# Supplementary Note: Stepwise Replacements in a Nanobody Against an Mrr Domain-Containing Protein

A lysine on an exposed loop, long, flexible and positively charged, is the most distinctive feature of the site studied here. It belongs to the target, the restriction endonuclease type IV Mrr domain-containing protein. The binder was a nanobody. All structures and all verdicts on binding below were computed; none was measured in an experiment.

Target sequence: MENISLIKNSKRIKQSMDFTSVQNRAIHPSDIDGILEFDDKYLFIIEMKFFGTNIPTGQKLVLQRIIDAWQETKRIGAIFKVEHKFTDDNIDVPLNLCFVTKIYSNKKWTKIKPQPFVKYLNRVGKKHKIYKCKF

Starting nanobody sequence: EVQLVESGGGLVQAGGSLRLSCAASGSISSSRAMRWYRQAPGKQRELVASIWSDGSTDYVDSVKGRFTISRDNAENTLYLQMNSLKPEDTAVYYCWDENLFLDLDDYWGQGTQVTVSS

Computed backbone of the complex, before any changes:
Amino acid sequence: MENISLIKNSKRIKQSMDFTSVQNRAIHPSDIDGILEFDDKYLFIIEMKFFGTNIPTGQKLVLQRIIDAWQETKRIGAIFKVEHKFTDDNIDVPLNLCFVTKIYSNKKWTKIKPQPFVKYLNRVGKKHKIYKCKF
Amino acid sequence: EVQLVESGGGLVQAGGSLRLSCAASGSISSSRAMRWYRQAPGKQRELVASIWSDGSTDYVDSVKGRFTISRDNAENTLYLQMNSLKPEDTAVYYCWDENLFLDLDDYWGQGTQVTVSS
């Protein structure tokens, strides 16, 4: 299956959030690269990084708090750190060419053997019968 | 390495009781939830019971009132007390640690066979 781009307004794709007016010494806005929610039961945050790059500490803590709060209600949540090696910053990085390398869930980070992210997601969906988690 | 070892199964007449045990390599008290699943021949593995870290429990409707999930943190052991057994409870029973939800390695143990004769 070919990937279909969801970008609907190419002129706005290069606009980024300028948060200088919403920051101080202690706080600035964080973003989330991607999020998947299934059936009011599963919440997966996707954080994409160039290979070997860490999630900044402040962003990491915010994402952990979101997942921890989600999981307090007997739901399943995770942060997937996905990595790529594309050096050309003028291209969009497709998730099917990324590798999941670390997972946060149950209040801890676990390093895993790198594996193709979409294949990993499909296996999670199949293993746990999350029918919408099929790509 | 995660290890889950089930025991306590056997052959029992309908109406009888069995108590299953599960020894886990990880601390049961640190798990979000411990669960029992069962798999009858030719069927998919199904959830039977869960015990959560706050001590609350959940059961599939077909076993409510008959089965009791519990844990002994001192012995690091999960239990399933099965009373009023029926032939349809015949299956291989497996324990499982919910903290393994996102780990795709197969940590299922050998299970323990429960056979309920009429």
């Amino acid at each position: 299956m070919e990937n279909i781009s969801l970008i609907k307004n190419s002129k706005r794709i290069k606009q980024s959030m300028d948060f200088t007016s919403v920051q101080n010494r202690a706080i600035h806005p964080s973003d989330i690269d991607g999020i998947l929610e299934f059936d009011d039961k599963y919440l997966f945050i996707i954080e994409m990084k160039f290979f070997g790059t860490n999630i900044p500490t402040g962003q990491k803590l915010v994402l952990q708090r979101i997942i921890d709060a989600w999981q307090e209600t007997k739901r399943i949540g995770a942060i997937f750190k996905v990595e790529h090696k594309f050096t050309d910053d003028n291209i969009d990085v497709p998730l099917n060419l990324c590798f999941v390398t670390k997972i946060y869930s149950n209040k801890k980070w676990t390093k895993i053997k790198p594996q193709p992210f979409v294949k990993y997601l499909n296996r999670v969906g199949k293993k746990h019968k999350i029918y919408k988690c099929k790509f | 390495e995660v290890q889950l070892v089930e025991s306590g199964g056997g052959l029992v007449q309908a109406g009888g009781s069995l108590r299953l045990s599960c020894a886990a390599s990880g601390s049961i008290s640190s798990s979000r939830a411990m669960r029992w699943y069962r798999q009858a021949p030719g069927k998919q593995r199904e959830l039977v019971a869960s015990i959560w870290s706050d001590g609350s429990t959940d059961y599939v409707d077909s076993v409510k009132g008959r089965f009791t999930i519990s844990r002994d943190n001192a012995e690091n052991t999960l239990y399933l007390q099965m009373n009023s057994l029926k032939p349809e409870d015949t299956a291989v029973y497996y324990c499982w640690d919910e903290n393994l939800f996102l780990d795709l390695d197969d940590y299922w143990g050998q299970g323990t066979q429960v056979t309920v004769s009429s």

Residues are numbered sequentially along each chain. The loop lysine is the target's Lys74. In the starting model it met two CDR2 residues of the binder: Trp52 lay against it and Ser56 hydrogen-bonded to it. In CDR1, Arg32 reached the neighboring loops. CDR3 crossed the target's strands, with Phe101 and Leu102 on greasy ground, and ended with Leu104 against a helix. Each step below changed two binder residues of the current lead, the best design so far.

## R32Y and E98Q

This step replaced Arg32 in CDR1 with tyrosine and Glu98 in CDR3 with glutamine. Computed binding went down by a large margin, and the starting design remained the current lead. Arg32 had hydrogen-bonded through its side chain to the backbone of the target's Gln71 and Arg75 and touched Asn106, while Glu98 lay against Ile76. The model could not place the new side chains reliably. Tyrosine lacks arginine's charge and may not have replaced its hydrogen bonds in this setting.

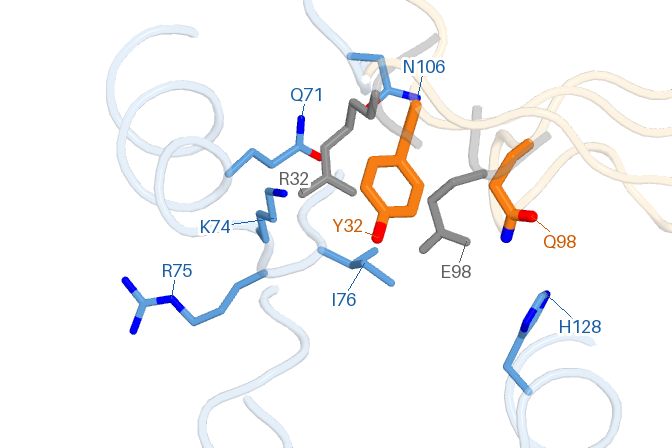
Close-up of R32Y and E98Q with the target's Gln71, Lys74, Arg75, Ile76, Asn106 and His128; the old side chains are gray, the new ones orange and the target residues blue. These views use one predicted model apiece and draw its polar contacts as dashes; only those that persist from model to model count as bonds in the text.

## R32K and F101L

Here Arg32 became lysine, and Phe101, in the middle of CDR3, became leucine. The pair was predicted to be strongly deleterious and was not carried forward. Phe101 had rested on the target's Tyr42, Ile76 and His128, with its backbone hydrogen-bonded to His128. No dependable placement emerged for either newcomer. Leucine is greasy but has no aromatic ring, a possible reason for the loss, though R32K changed alongside it.

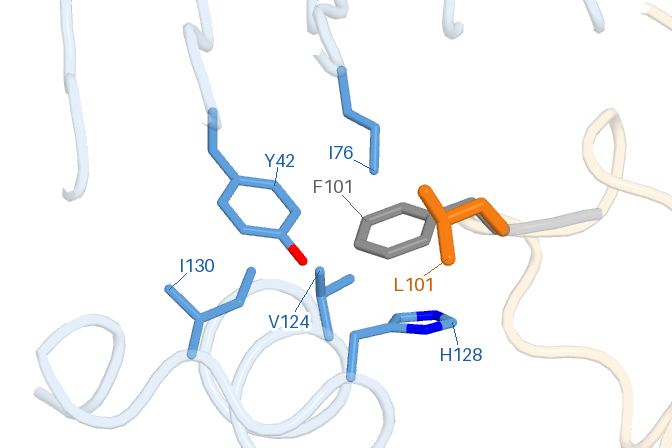
Close-up of F101L with the target's Tyr42, Ile76, Val124, His128 and Ile130.

## R32H and W52Q

Arg32 was replaced by histidine, and Trp52 in CDR2 by glutamine. By the model, this version was far less likely to bind, so the lead did not change. Trp52 had covered the target's Lys74, and Arg32 had held Gln71 and Arg75. Where the replacements would sit remained uncertain. Glutamine is smaller and more polar than tryptophan, so it probably offered Lys74 less surface; the share owed to R32H cannot be separated.

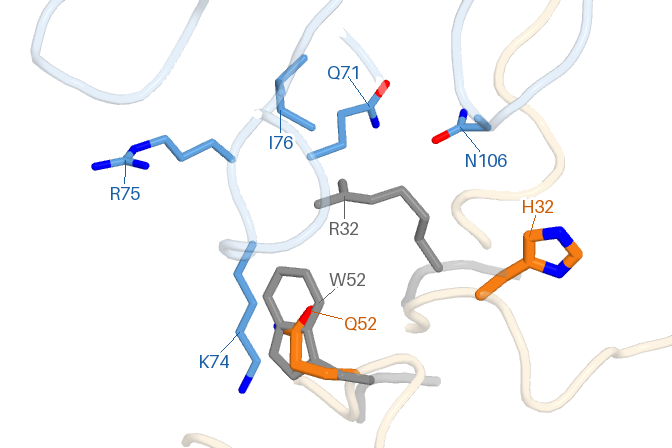
Close-up of R32H and W52Q, with the variant laid onto the earlier design's pose, and the target's Gln71, Lys74, Arg75, Ile76 and Asn106.

## F101W and D103T

In CDR3, Phe101 became tryptophan and Asp103 became threonine. The modelled interface deteriorated, plainly though not drastically, and the lead stood. Asp103 had contributed a hydrogen bond from its backbone to the target's Lys127, beside the patch that Phe101 filled. The new contacts could not be read with confidence. Tryptophan keeps the aromatic character but is bulkier, so a poorer fit is one possible explanation.

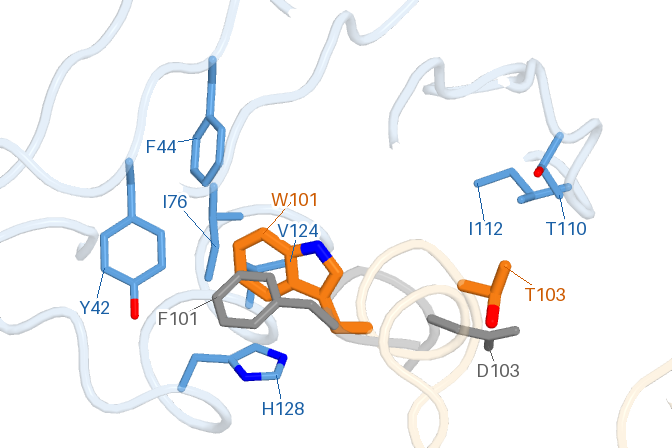
Close-up of F101W and D103T with the target's Tyr42, Phe44, Ile76, Thr110, Ile112, Val124 and His128.

## D58R and L102S

Asp58 in CDR2 was changed to arginine, and Leu102 in CDR3 to serine. This was expected to hurt binding severely, and it was dropped. Leu102 had sat on the target's Phe80, its backbone hydrogen-bonded to Tyr120; Asp58 had made only marginal contact with Lys74. The variant's own interface was unresolved. Small, polar serine is a poor substitute for leucine on a greasy surface, and D58R put a positive charge where an acid had neighbored a lysine. Either could have contributed.

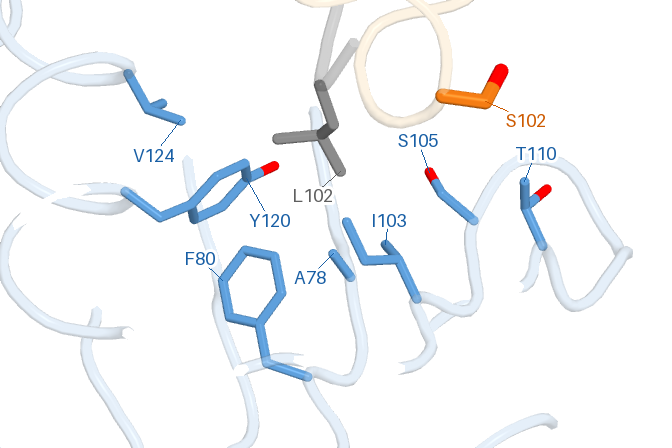
Close-up of L102S, with the variant laid onto the earlier design's pose, and the target's Ala78, Phe80, Ile103, Ser105, Thr110, Tyr120 and Val124.

## N99G and D103P

Asn99 was replaced by glycine and Asp103 by proline, both in CDR3. Computed binding fell sharply; the current lead was kept. Asn99 had touched the target's Asn106, a contact that glycine, having no side chain, could hardly reproduce. Proline stiffens the chain, which may have disturbed the stretch whose backbone reached Lys127. The model did not settle on a pose that would test either idea.

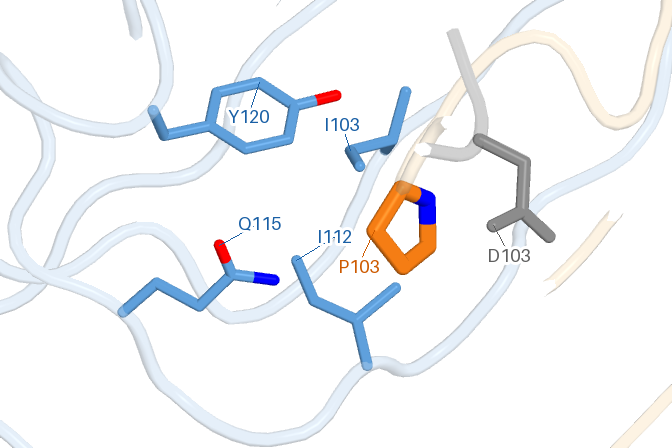
Close-up of D103P with the target's Ile103, Ile112, Gln115 and Tyr120.

## E98Q and F101I

Glu98 became glutamine and Phe101 became isoleucine. The model judged the result strongly deleterious, leaving the lead in place. Both original residues had touched the target's Ile76, and Phe101 had also covered Tyr42 and His128. Their successors had no trustworthy position. Isoleucine, like leucine, is greasy without being aromatic, which may be part of the problem at position 101.

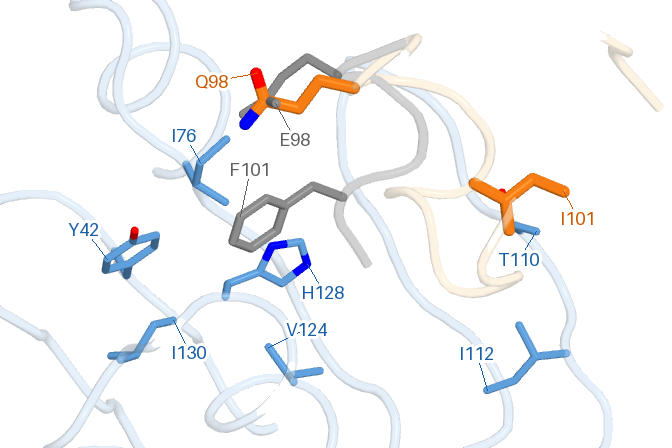
Close-up of F101I and E98Q, with the variant laid onto the earlier design's pose, and the target's Tyr42, Ile76, Thr110, Ile112, Val124, His128 and Ile130.

## D58T and F101H

Asp58 was changed to threonine and Phe101 to histidine. Binding was predicted to be much worse, and the pair was set aside. Histidine has a ring, but a smaller and more polar one than phenylalanine, so it may suit the surface of Tyr42 and Ile76 less well. Asp58 had only grazed Lys74. Without a firm pose, the effects of the two changes stay entangled.

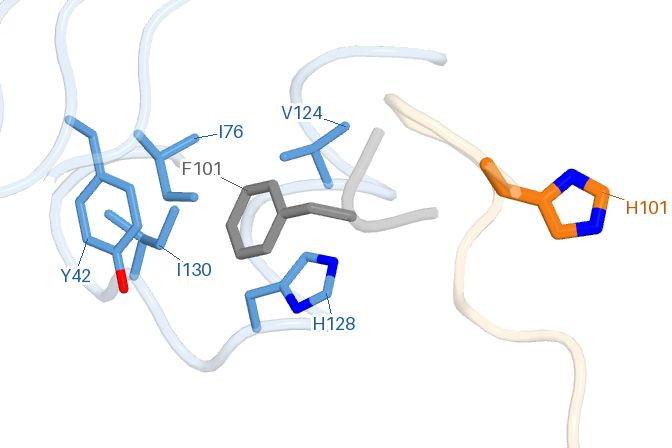
Close-up of F101H, with the variant laid onto the earlier design's pose, and the target's Tyr42, Ile76, Val124, His128 and Ile130.

## S53R and L102F

Ser53 in CDR2 became arginine, and Leu102 in CDR3 became phenylalanine. The modelled interface improved clearly, and this design became the current lead. Leu102 had covered only Phe80. Phe102 spread over the target's Phe44, Ile76, Ala78, Phe80, Ile103 and Ser105 and kept the backbone hydrogen bond to Tyr120. Arg53, like Ser53 before it, had no steady contact, while Arg32 now also touched Lys74. The larger greasy side chain is the likeliest visible source of the gain, although S53R was not tested apart from it.

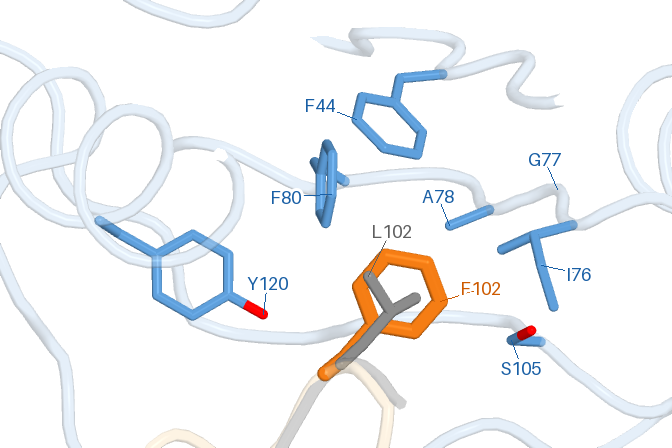
Close-up of L102F with the target's Phe44, Ile76, Gly77, Ala78, Phe80, Ser105 and Tyr120.

## F102H and L104E

On the new lead, Phe102 was replaced by histidine and Leu104, near the end of CDR3, by glutamate. The pair was predicted to be highly deleterious and was rejected. Phe102 had filled the greasy strand surface, and Leu104 had lain against the target's Tyr120, Arg123 and Val124. Neither replacement could be positioned with confidence. Both are more polar than what they replaced, which probably suited these largely greasy contacts poorly.

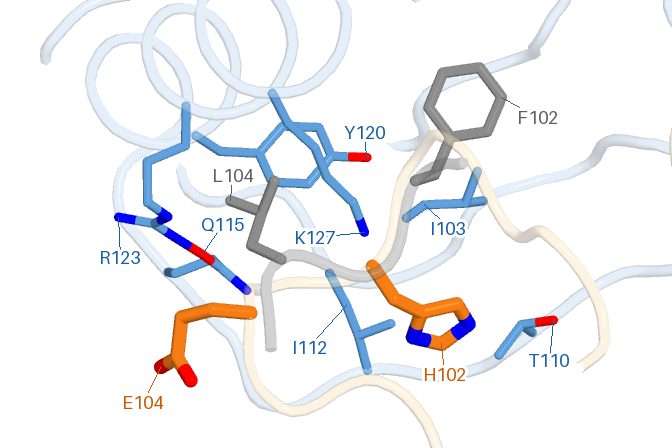
Close-up of F102H and L104E with the target's Ile103, Thr110, Ile112, Gln115, Tyr120, Arg123 and Lys127.

## S56T and F101P

Ser56 in CDR2 became threonine, and Phe101 became proline. The model expected a heavy loss of binding, and the lead was unchanged. Ser56 had hydrogen-bonded to the target's Lys74; threonine also carries a hydroxyl, but whether it kept that bond could not be seen. Proline removed the aromatic ring facing Tyr42, Ile76 and His128, a plausible cause of at least part of the loss.

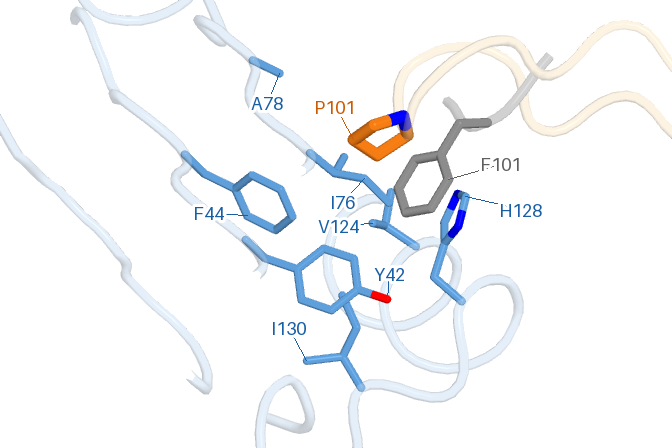
Close-up of F101P with the target's Tyr42, Phe44, Ile76, Ala78, Val124, His128 and Ile130.

## F101Y and D105N

Phe101 became tyrosine, and Asp105, late in CDR3, became asparagine. The change was predicted to be neutral, so the existing lead was retained. Tyr101 kept Ile76 and His128, including the backbone hydrogen bond to His128, but lost Tyr42. Asn105 gained a backbone hydrogen bond to Lys127, where Asp105 had made only slight contact. Phe102 added Gly77, while Glu98 let go of Ile76. Tyrosine is close to phenylalanine in size and aromaticity, which may be why most of this patch survived.

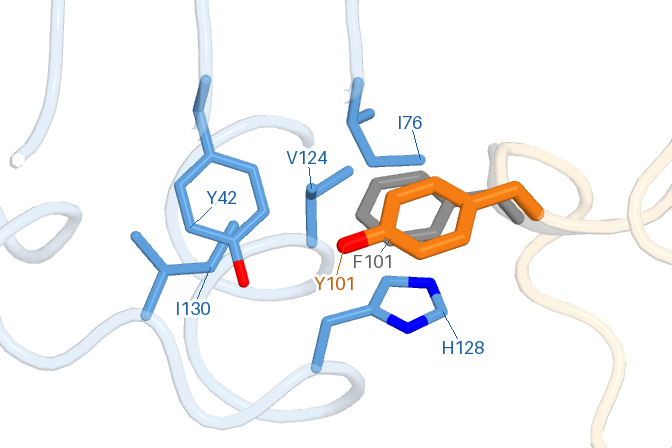
Close-up of F101Y with the target's Tyr42, Ile76, Val124, His128 and Ile130.

## R32Y and E98Q on the newer lead

The opening pair of replacements, Arg32 to tyrosine and Glu98 to glutamine, was applied again, now alongside Arg53 and Phe102. Computed binding went up clearly, and the design became the current lead. Tyr32 gave up arginine's hydrogen bonds to the backbone of Gln71 and Arg75 but touched the target's Gln71, Glu72, Asn106 and Lys107. Gln98 kept Ile76 and hydrogen-bonded to Asn106 through both side chain and backbone. Arg53 formed a salt bridge with Glu72, Asp105 gained a backbone hydrogen bond to Lys127, and Asp58 lost a salt bridge with Lys74. The surroundings evidently mattered, but the contacts do not show why the same pair had failed earlier.

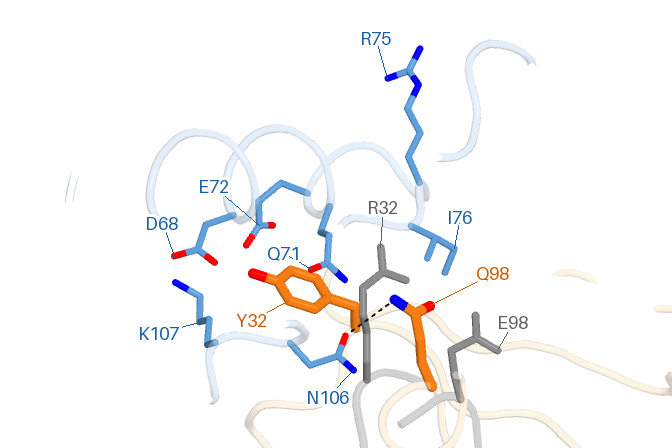
Close-up of R32Y and E98Q with the target's Asp68, Gln71, Glu72, Arg75, Ile76, Asn106 and Lys107.

## S30V and Y32W

In CDR1, Ser30 became valine and Tyr32 became tryptophan. This version was less likely to bind, by the model, and was not kept. Trp32 still touched the target's Gln71, Asn106 and Lys107 but no longer Glu72. Val30 lost the faint contact Ser30 had made with Asn106, and the backbone hydrogen bond from Asp105 to Lys127 disappeared. Tryptophan's extra bulk may have fitted less well than tyrosine, though S30V could also have contributed.

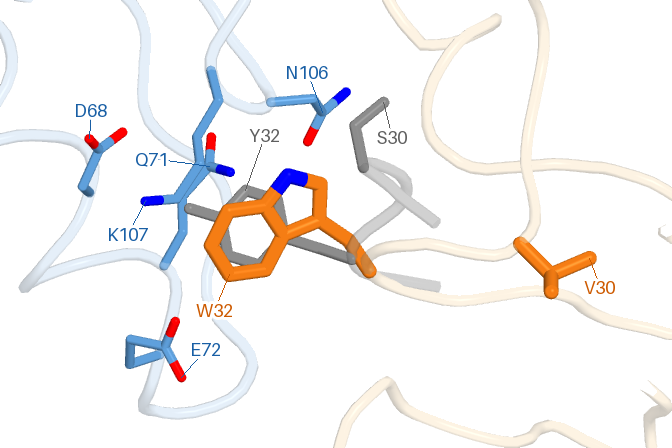
Close-up of Y32W and S30V with the target's Asp68, Gln71, Glu72, Asn106 and Lys107.

## Y32V and F102Q

Tyr32 was replaced by valine and Phe102 by glutamine. The outcome was predicted to be severely deleterious, and the lead held. Phe102 had by then touched Val124 as well as the strand residues around Phe44 and Phe80. No reliable arrangement was found for the variant. Polar glutamine is a poor match for so greasy a surface, and valine lacks the ring of Tyr32; the pair does not separate these effects.

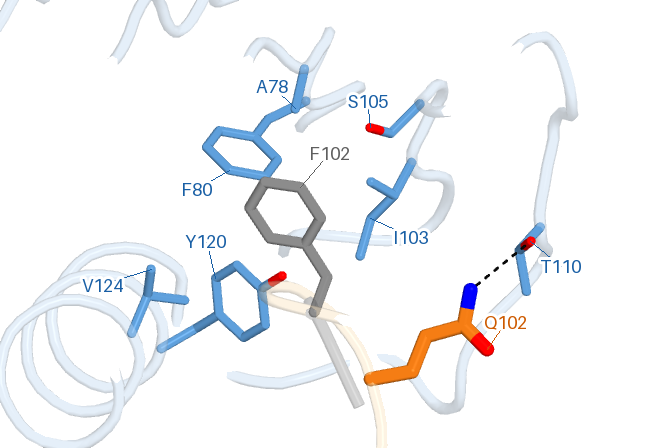
Close-up of F102Q with the target's Ala78, Phe80, Ile103, Ser105, Thr110, Tyr120 and Val124.

## R53S and L104F

Arg53 returned to serine, and Leu104 became phenylalanine. The modelled interface deteriorated clearly, so neither change was carried forward. Phe104 kept Tyr120, Arg123 and Val124 and added Lys127, and Gln98 gained a hydrogen bond to Gln71. Against that, Ser53 had no steady contact: the salt bridge to the target's Glu72 was gone, as was Asp105's backbone hydrogen bond to Lys127. Losing the charge pair may have outweighed the added contacts.

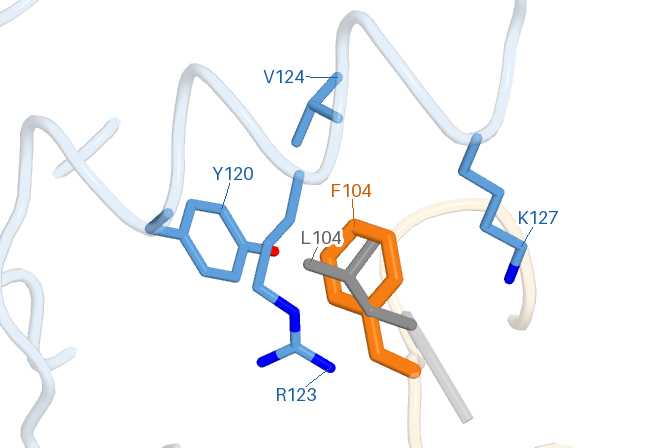
Close-up of L104F with the target's Tyr120, Arg123, Val124 and Lys127.

## Y32G and R53L

Tyr32 became glycine and Arg53 became leucine. The pair was expected to hurt binding, plainly but not drastically, and the lead remained. Gly32 only brushed Asn106, and Leu53 had just a trace of contact with Gln71. The hydrogen bond from Ser56 to Lys74 and the one from Asp105's backbone to Lys127 were lost, while Asp58 regained a salt bridge with Lys74 and Gln98 touched Asn106. Uncharged leucine cannot pair with Glu72, a likely part of the cost.

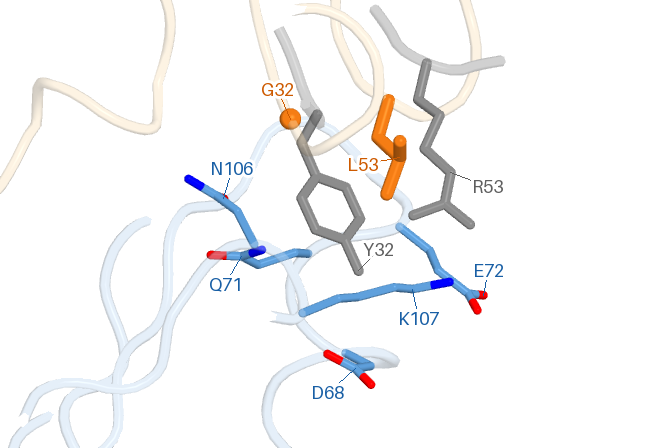
Close-up of Y32G and R53L with the target's Asp68, Gln71, Glu72, Asn106 and Lys107.

## N99R and D105S

Asn99 became arginine and Asp105 became serine, both in CDR3. The step was predicted to be beneficial, by a clear margin, and the design became the current lead. Arg99 kept contact with the target's Asn106 but not Asn99's hydrogen bond to it, and Gln98's side-chain hydrogen bond to Asn106 was also lost. Ser105 had no steady contact, so Asp105's backbone hydrogen bond to Lys127 went too. Phe102 added Gly77. These contacts do not account for the gain.

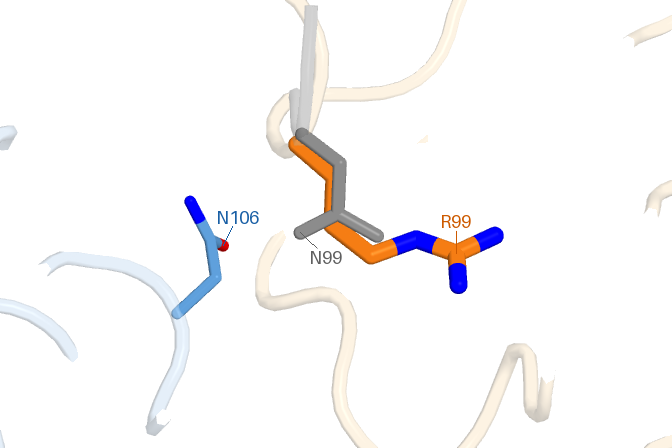
Close-up of N99R with the target's Asn106.

## The final design

The N99R and D105S design was the overall best, predicted to bind far better than the start. It carried R32Y, S53R, E98Q, N99R, L102F and D105S.

Final nanobody sequence: EVQLVESGGGLVQAGGSLRLSCAASGSISSSYAMRWYRQAPGKQRELVASIWRDGSTDYVDSVKGRFTISRDNAENTLYLQMNSLKPEDTAVYYCWDQRLFFDLSDYWGQGTQVTVSS

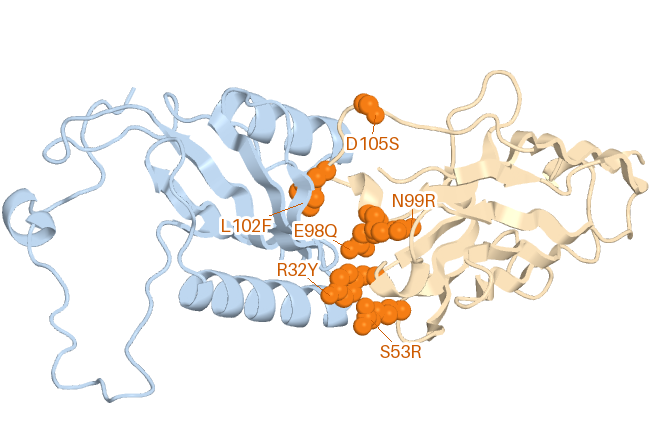
The whole final complex, with the target in pale blue, the binder in pale orange and the side chains that differ from the start as orange spheres.

## What this target wants from a binder

The predictions favor a greasy CDR3 core. Position 102 sits over the strand surface around the target's Phe44, Ile76, Ala78, Phe80 and Ile103, and a large aromatic side chain looks best there. Serine, histidine and glutamine all came with severe predicted losses, though always beside a second change. Position 101 faces Tyr42, Ile76 and His128. Phenylalanine served well and tyrosine was tolerated; leucine, isoleucine, histidine, proline and tryptophan all appeared in worse designs.

At position 104, leucine suits Tyr120, Arg123 and Val124. Glutamate is best avoided, and phenylalanine offered no demonstrated advantage. Keeping Asp103 is prudent, since both designs that changed it fell back.

Around the rim, polarity and charge appear more useful. Arginine at position 53 can pair with the target's Glu72, and both later designs that removed it were worse. Tyrosine at position 32 and glutamine at 98 are favored together, but only with Arg53 and Phe102 already present. Trp52 and Ser56 both serve Lys74 and are sensible to keep. Arginine at 99 with serine at 105 is supported only as a pair, for reasons the contacts leave open.

The broader lesson is to match greasy with greasy at the center and charge with opposite charge at the edge, and to judge a replacement in its setting: the same pair was predicted to hurt one design and help another.